Scientist: This alpha-amylase site offers strands bearing greasy side chains, with charged and polar groups scattered around them. How does a nanobody cover the grease while keeping the charges satisfied?

The target sequence is: MVSLFQTGDNGSNQVAFGRGNRGFIIINNDDWALSSTLQTGLPAGTYCDVISGDKVNGNCTGLKVNVGSDGKAHFCISNSAEDPFIAIHADSKL

The starting nanobody is: DVQLQASGGGSVQAGGSLRLSCVASQNTKRILASGWYRQVPGSQRERVALIMDPITLYAGSVEGRFTISRDNAKNSIYLQMNNLKPEDSAVYYCRAIIHSTYWGQGTQVTVSS

Predicted starting complex, target first:
């Protein structure tokens, strides 16, 4: 497991983790919005967020996350979201 | 797909303890994150605890009283609930996040004063 990102005065409230080249999860448990570009460790491509939806028939029913050729993706997560997570997985890549 | 079976709920007096268990049908080592949520009828489901080894997160109302853990040898996720209060009464659901999100069927916790 690779811990990629922590922010805030208490260090753990906006947190992201990679699971090698298999998955990446990011959580906004803070009282301000998360907007950051992070190294995901995943191959380039478009991934379906498995929190907001699923991959169905080659499309995402929820949010899409674009991972660039450098392995980075940009994440925006509101601090007021009911489920303030984004999670992507190799098996939910378009 | 992954199936989650939640158990360990029941009735207990205030100040008591319960341990909830959630058994996954597949290897828990592949889980990105697991958690316990609770719901009172007529309200939205509330996140109680989340585990993403090595990080755990808790709702403020349960911090210091509840402990989430995972035993990969038993494909299980646990919630130890101590010093229970009537406001902890709810249906508790376990959750696993892998290539999709999966929910258990729920287990009822009732705390009487």
């Amino acid at each position: 497991m690779v811990s990629l990102f922590q922010t805030g005065d208490n260090g753990s409230n906006q947190v992201a983790f990679g699971r090698g080249n298999r998955g990446f999860i990011i959580i906004n448990n803070d009282d301000w919005a998360l907007s950051s570009t992070l190294q995901t460790g995943l191959p380039a491509g478009t991934y379906c967020d498995v929190i907001s939806g699923d991959k169905v028939n080659g499309n995402c029913t929820g949010l899409k996350v674009n991972v660039g050729s450098d392995g980075k993706a940009h994440f925006c997560i509101s601090n007021s979201a009911e489920d303030p997570f984004i999670a992507i997985h190799a098996d939910s890549k378009l | 797909d992954v199936q989650l079976q939640a158990s360990g709920g029941g009735s207990v007096q205030a100040g008591g303890s319960l341990r909830l268990s959630c058994v996954a049908s597949q290897n828990t080592k592949r889980i990105l994150a697991s958690g316990w949520y609770r719901q009172v009828p007529g309200s939205q489901r509330e996140r109680v605890a989340l585990i993403m080894d090595p990080i755990t997160l808790y709702a403020g109302s349960v911090e210091g009283r509840f402990t989430i853990s995972r035993d990969n040898a038993k494909n299980s996720i646990y919630l130890q609930m101590n010093n229970l209060k009537p406001e902890d009464s709810a249906v508790y659901y376990c959750r696993a996040i892998i290539h999709s999100t999966y929910w258990g069927q729920g287990t009822q916790v009732t705390v009487s004063s």

Colleague: We can judge that one mutant at a time, each against the best design so far, the incumbent. Every structure and binding outcome here is computed, not measured. Numbering runs sequentially along each chain, without an antibody scheme, and all edits are in the binder.

Scientist: Take Lys29→Ser/His99→Ala. Lys29, in CDR1, has no stable partner. His99, in CDR3, rests against the target's His89 and Asp91, and its backbone hydrogen-bonds to Ser92.

Colleague: That is a large predicted loss, with no reliable docked arrangement. Removing the histidine ring could cost important packing, but this pair alone cannot tell us which edit is responsible.

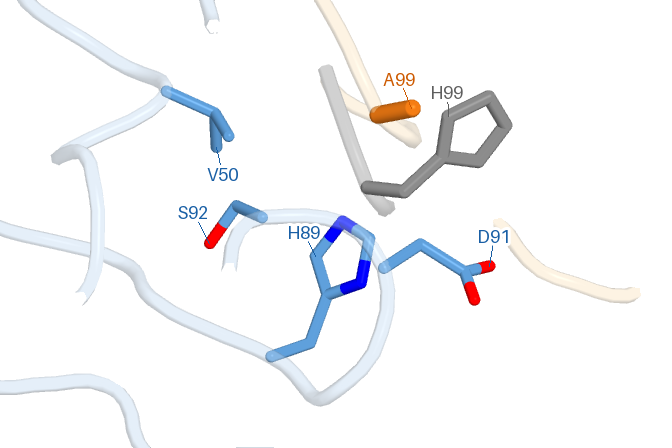
His99→Ala beside target His89, Asp91 and Ser92, with the old side chain gray, the new one orange and target residues blue. Dashes in these pictures mark polar contacts in a single prediction; the description keeps to bonds found in a majority of the models.

Scientist: What about Lys29→Ser alone, changing only the unengaged lysine?

Colleague: It performs about level with the incumbent in silico. Ser29 finds no lasting partner either. The position seems tolerant, which points to His99→Ala as the cause of the previous loss.

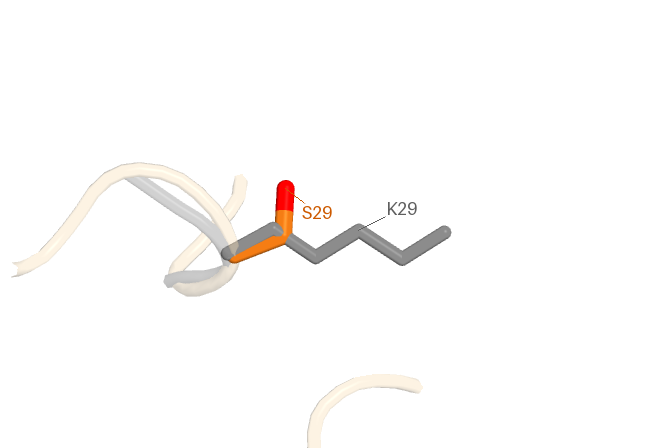
Lys29→Ser, with no target residue near enough to draw.

Scientist: Ile97, in CDR3, lies against the target's Ile51 and Phe85. How does Ile97→Tyr fare?

Colleague: It underperforms badly in silico, and its placement on the target is uncertain. A compact, branched side chain probably suits this nonpolar spot, whereas tyrosine needs room for a ring and a partner for its hydroxyl.

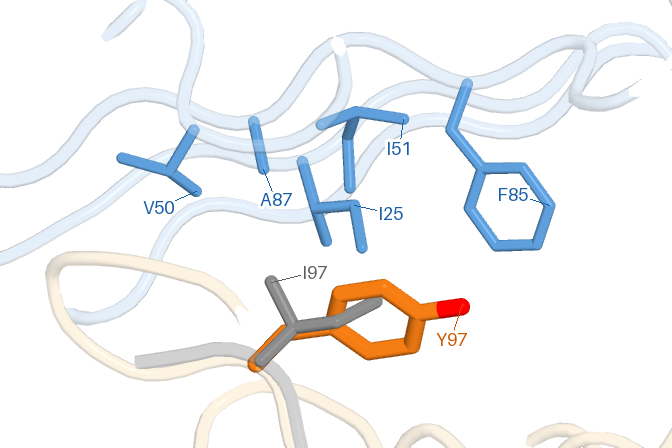
Ile97→Tyr, overlaid on the incumbent's pose, with target Ile25, Ile51 and Phe85.

Scientist: Next is Ile55→Tyr/Thr101→Ser. Ile55, in CDR2, contacts target Phe17, while Thr101, in CDR3, only grazes Val50.

Colleague: The prediction is essentially unchanged, so the starting design stays. Tyr55 covers target Val15 as well as Phe17, and Ser101 brushes Val50 and Asp54. Binder Tyr37 and Arg95 pick up contacts with Asp83 and Ile51 respectively, but His99 loses its backbone bond to Ser92. These changes may cancel out.

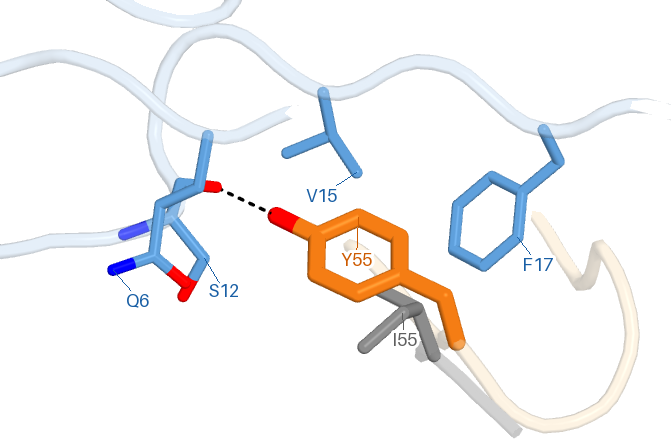
Ile55→Tyr with target Ser12, Val15 and Phe17.

Scientist: Ser100, in CDR3, hydrogen-bonds to the target's Asp54. What happens with Ser100→Gly?

Colleague: A predicted loss, and no binding mode emerges clearly. Glycine has no side chain to offer the carboxylate, and it may also loosen the loop.

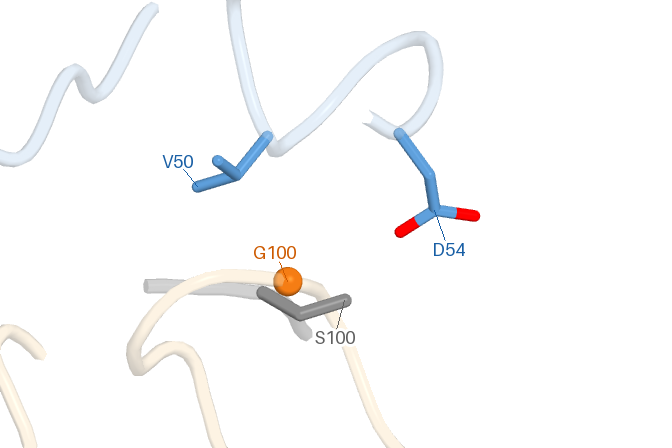
Ser100→Gly near target Val50 and Asp54.

Scientist: And Ile55→Tyr/Ser100→Arg, replacing the residues that meet target Phe17 and Asp54?

Colleague: This mutant outperforms the starting design in silico and becomes the incumbent, with both edits. Arg100 forms a salt bridge with Asp54. Tyr55 lies against target Ser12 and Val15 and hydrogen-bonds to the Ser12 backbone, while binder Thr101 gains a bond to the Val50 backbone. Charge pairing is a plausible contributor, given that Tyr55 brought no net gain in its earlier pairing, but neither edit is isolated.

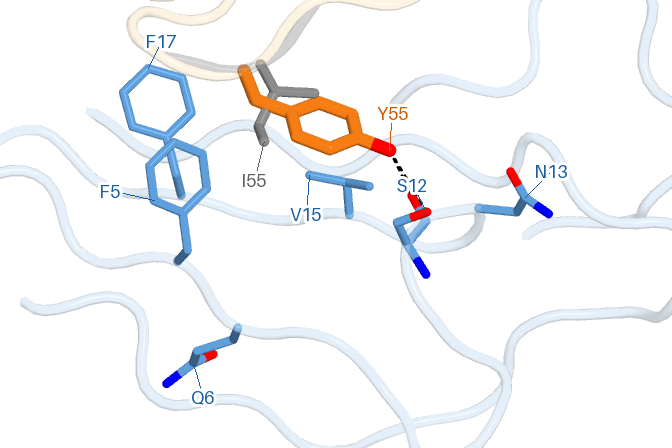
Ile55→Tyr with target Ser12, Val15 and Phe17.

Scientist: On this background, His99 still meets target His89, Asp91 and Ser92. What does His99→Ala do by itself?

Colleague: It produces a large predicted loss and leaves the docking unresolved. Alanine can still make a backbone hydrogen bond in principle, so the missing ring is the likely problem.

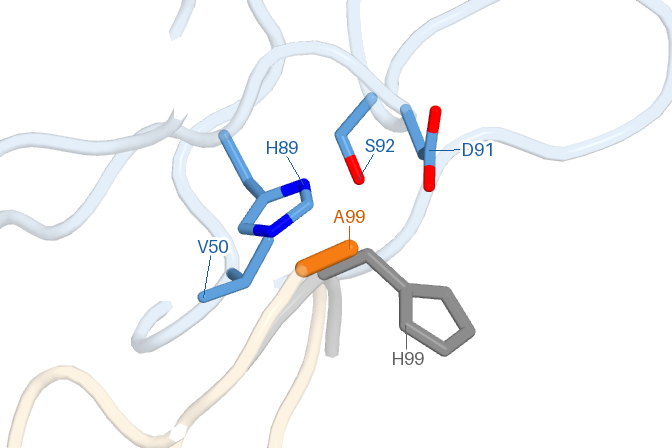
His99→Ala, overlaid on the incumbent's pose, with target His89, Asp91 and Ser92.

Scientist: Leu57, in CDR2, now only skims the target's Ile27 and Asn29. How about Leu57→Arg?

Colleague: The mutant underperforms severely in silico, with no dependable pose. Such light contacts hardly explain so large an effect. Perhaps a long, charged side chain sits poorly beside Ile27, where neither of those neighbors can neutralize it.

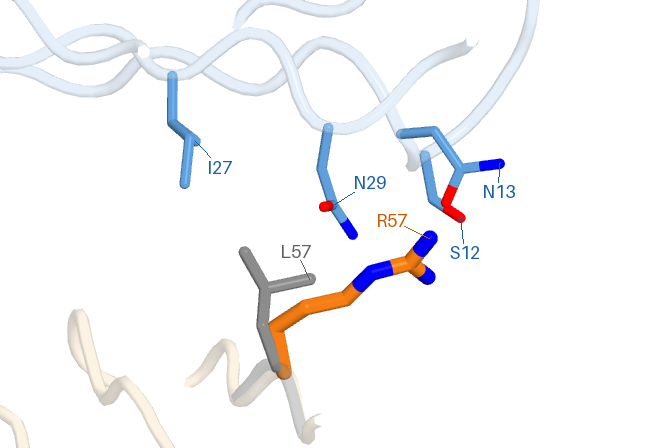
Leu57→Arg, overlaid on the incumbent's pose, with target Ile27 and Asn29.

Scientist: Consider Leu57→Phe/His99→Lys, changing both that light contact and the ring against target His89 and Asp91.

Colleague: The predicted loss is large, and the complex has no well-defined arrangement. Lysine might in principle pair with Asp91, but it lacks histidine's flat face. Phenylalanine might also crowd Ile27. Either edit could be responsible.

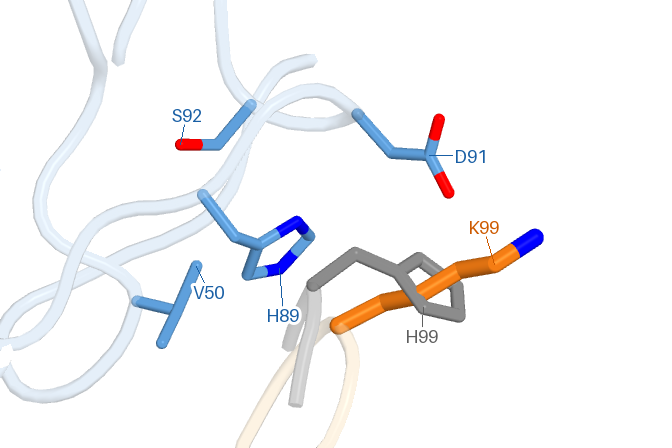
His99→Lys with target His89, Asp91 and Ser92.

Scientist: In CDR1, Leu32 nestles against target Arg19, Gly23 and Ile25. What comes of Leu32→Tyr?

Colleague: It underperforms in silico. Tyr32 keeps Arg19 and Ile25 but trades Gly23 for His89. Binder Tyr37, Arg95 and Ile98 gain hydrogen bonds, yet His99 loses its hold on target His89 and Ser92, and Tyr55 its bond to Ser12. The larger ring may displace His99 and shift the whole fit.

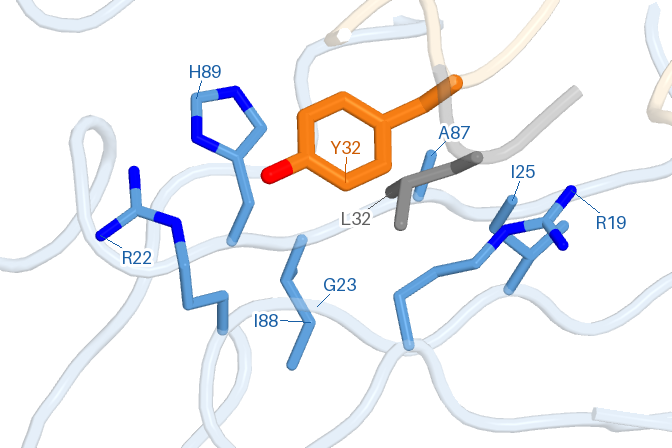
Leu32→Tyr with target Arg19, Gly23, Ile25 and His89.

Scientist: Then Leu57→Ile/Arg100→Thr. The leucine lightly touches target Ile27 and Asn29, and the arginine pairs with Asp54.

Colleague: That comes out as a predicted loss. Ile57 sits more firmly against Ile27 and Asn29, but Thr100 offers Asp54 only a hydrogen bond, and Tyr55 loses its bond to target Ser12. Giving up the salt bridge is a reasonable suspect, though the effects cannot be separated.

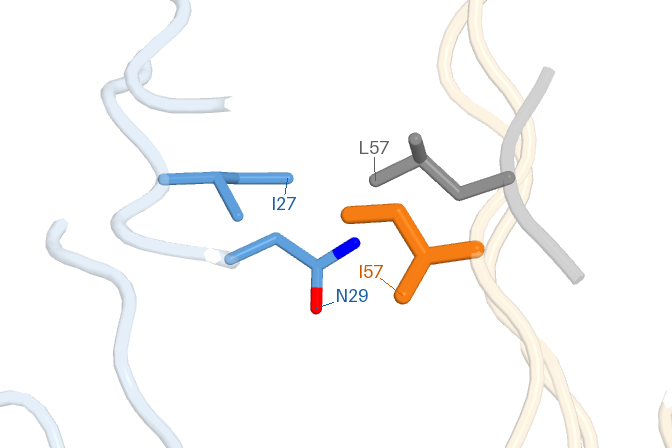
Leu57→Ile with target Ile27 and Asn29.

Scientist: Arg30, in CDR1, makes no persistent contact in the incumbent. What about Arg30→Gly?

Colleague: A large predicted gain, and Gly30 joins Tyr55 and Arg100 in the new incumbent. The glycine merely brushes target His89, but the Leu32 backbone now hydrogen-bonds to Arg19, while Ile97 lets go of Phe85. In the starting design, Arg30 lies near target Arg22, so removing its charge may relieve repulsion. Glycine's flexibility could also help CDR1 settle against the strand.

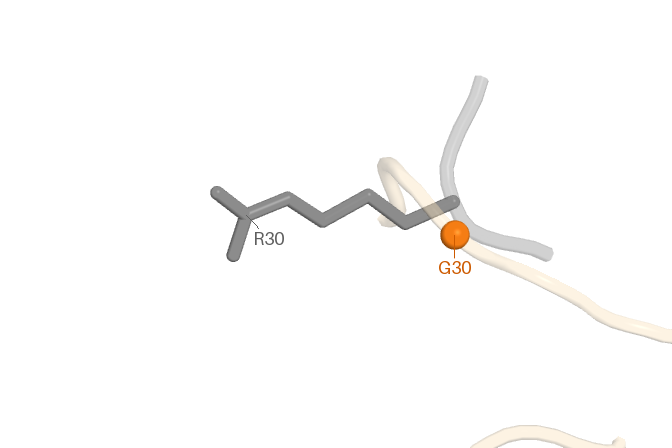
Arg30→Gly, with no target residue close enough to show.

Scientist: Now Met52→Ile/Ile98→Asp. Met52, in CDR2, lies across target Phe17 and Ile25. Ile98, in CDR3, has only glancing contact with Val50 and His89.

Colleague: Together they underperform by a wide margin in silico. Ile52 keeps Phe17 and makes a backbone bond to Arg19, but misses Ile25. Asp98 hydrogen-bonds to His89. Elsewhere, Leu32 loses its backbone bond to Arg19, and binder Arg47 and Leu57 come away from Phe85 and Asn29 respectively. Shorter, branched isoleucine may lack methionine's reach, although the aspartate could also contribute.

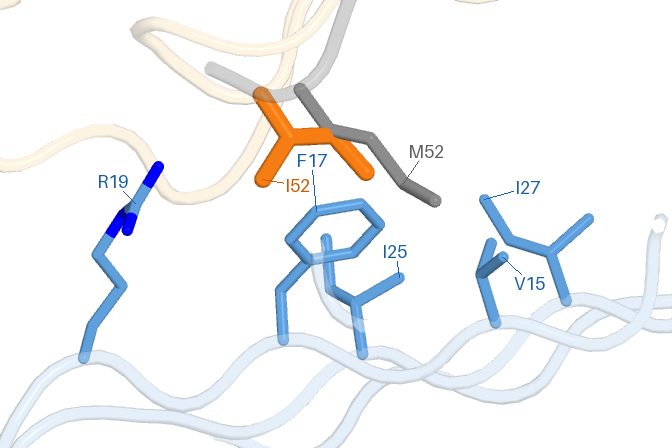
Met52→Ile with target Phe17, Arg19 and Ile25.

Scientist: And Ile98→Asp alone, at that glancing contact with target Val50 and His89?

Colleague: Also a predicted loss, though a smaller one, suggesting that Met52→Ile adds damage of its own. Asp98 again bonds to His89, and binder Tyr37, Leu32 and Leu57 gain contacts. However, Leu32 loses target Ile25 and its backbone bond to Arg19, and Arg47 leaves Phe85. The new hydrogen bond may not repay the cost of stripping water from a carboxylate.

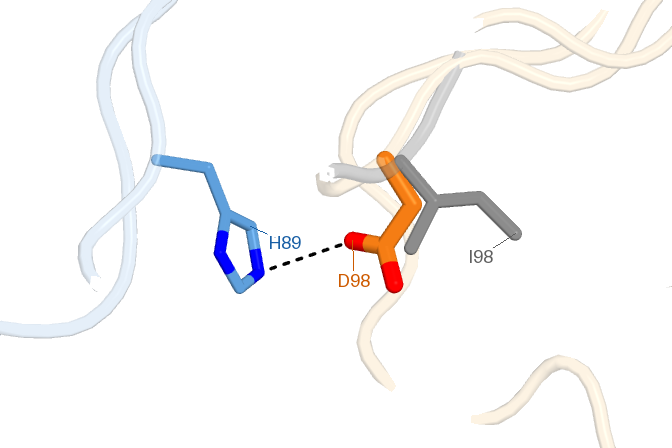
Ile98→Asp with target His89.

Scientist: With Gly30 in place, how does His99→Ala fare? The histidine has the same target partners, His89, Asp91 and Ser92.

Colleague: It falls far short of the incumbent in silico, without a trustworthy pose. The improvement in CDR1 apparently cannot make up for losing this ring.

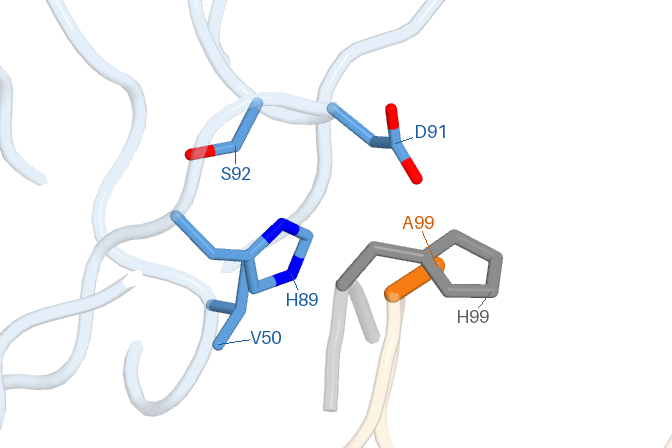
His99→Ala with target His89, Asp91 and Ser92.

Scientist: Leu50, in CDR2, leans on the target's Phe85. What does Leu50→Val do?

Colleague: It outperforms the incumbent in silico and is carried forward. Val50 of the binder still meets Phe85, and framework Arg47 gains packing against target Pro84. The smaller side chain may let this loop of the target approach more closely while staying covered.

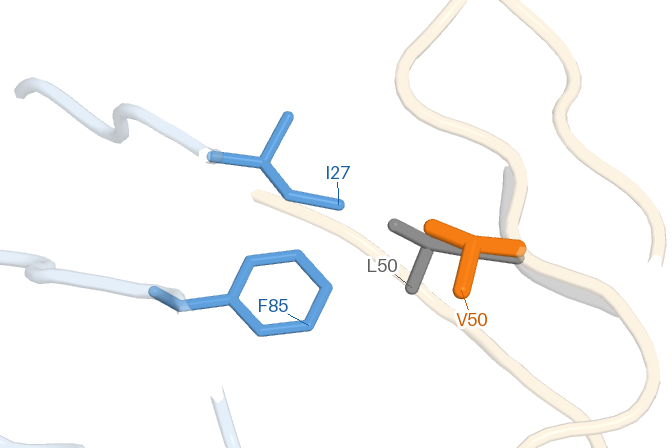
Leu50→Val with target Ile27 and Phe85.

Scientist: Leu32 contacts target Arg19, Gly23 and Ile25, with a backbone bond to Arg19. How about Leu32→Gln?

Colleague: The result is a large predicted loss. Gln32 keeps Gly23 and Ile25 and hydrogen-bonds to the backbones of target Phe24 and Ile88, and binder Tyr37 bonds to Asp83. But position 32 no longer holds Arg19, and Met52 and His99 lose their backbone bonds to Arg19 and Ser92. Satisfying the amide may pull the binder out of register. Taken with the tyrosine result, this suggests a preference for leucine's size and nonpolar character.

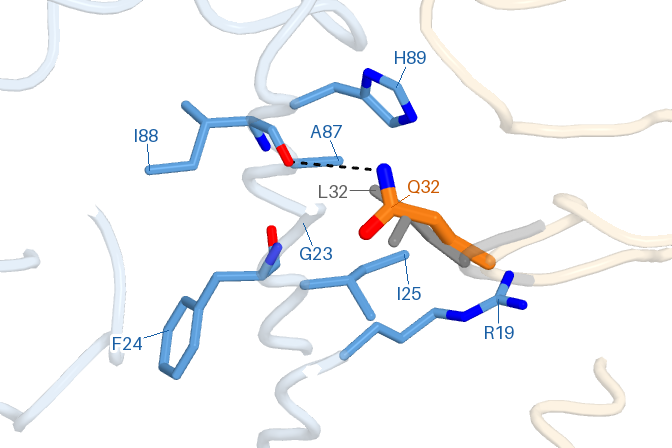
Leu32→Gln with target Arg19, Gly23, Phe24, Ile25 and Ile88.

Scientist: Which design comes out best overall?

Colleague: The one carrying Arg30→Gly/Leu50→Val/Ile55→Tyr/Ser100→Arg. It far outperforms the start in silico, and its modelled interface is well defined.

Its sequence is: DVQLQASGGGSVQAGGSLRLSCVASQNTKGILASGWYRQVPGSQRERVAVIMDPYTLYAGSVEGRFTISRDNAKNSIYLQMNNLKPEDSAVYYCRAIIHRTYWGQGTQVTVSS

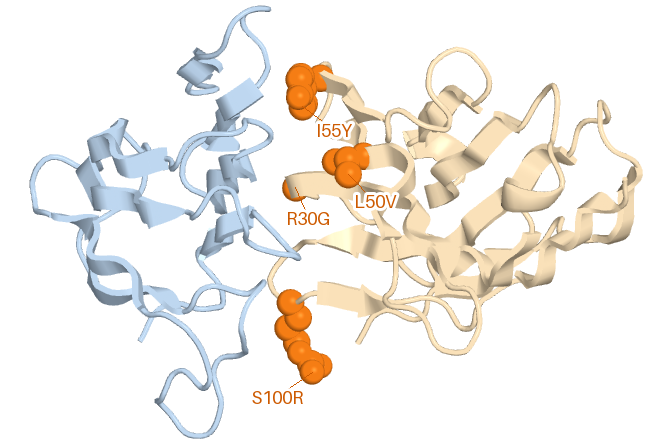
The final complex, with the target pale blue, the binder pale orange and side chains that differ from the start as orange spheres.

Scientist: So what does this target want from a binder?

Colleague: The predictions favor closely fitted nonpolar side chains over the strands: binder Leu32 against target Gly23 and Ile25, Met52 across Phe17 and Ile27, Ile97 against Ile25 and Ile51, and a small valine at 50 on Phe85. Binder Pro54 and Tyr55 add cover around Phe17, and the backbones of Ile31, Leu32 and Met52 hydrogen-bond to target Arg19.

In CDR3, they favor histidine at 99, against target His89 and Asp91, and arginines at 95 and 100 paired with Asp83 and Asp54. Arg95 is never varied, though, and Arg100 arrives together with Tyr55. At position 30, glycine is strongly preferred to arginine.

The predictions argue against replacing His99, removing the side chain at 100, placing tyrosine at 32 or 97, and putting glutamine at 32, arginine at 57 or aspartate at 98. An added hydrogen bond seems a poor trade when it disturbs the surrounding packing and backbone contacts.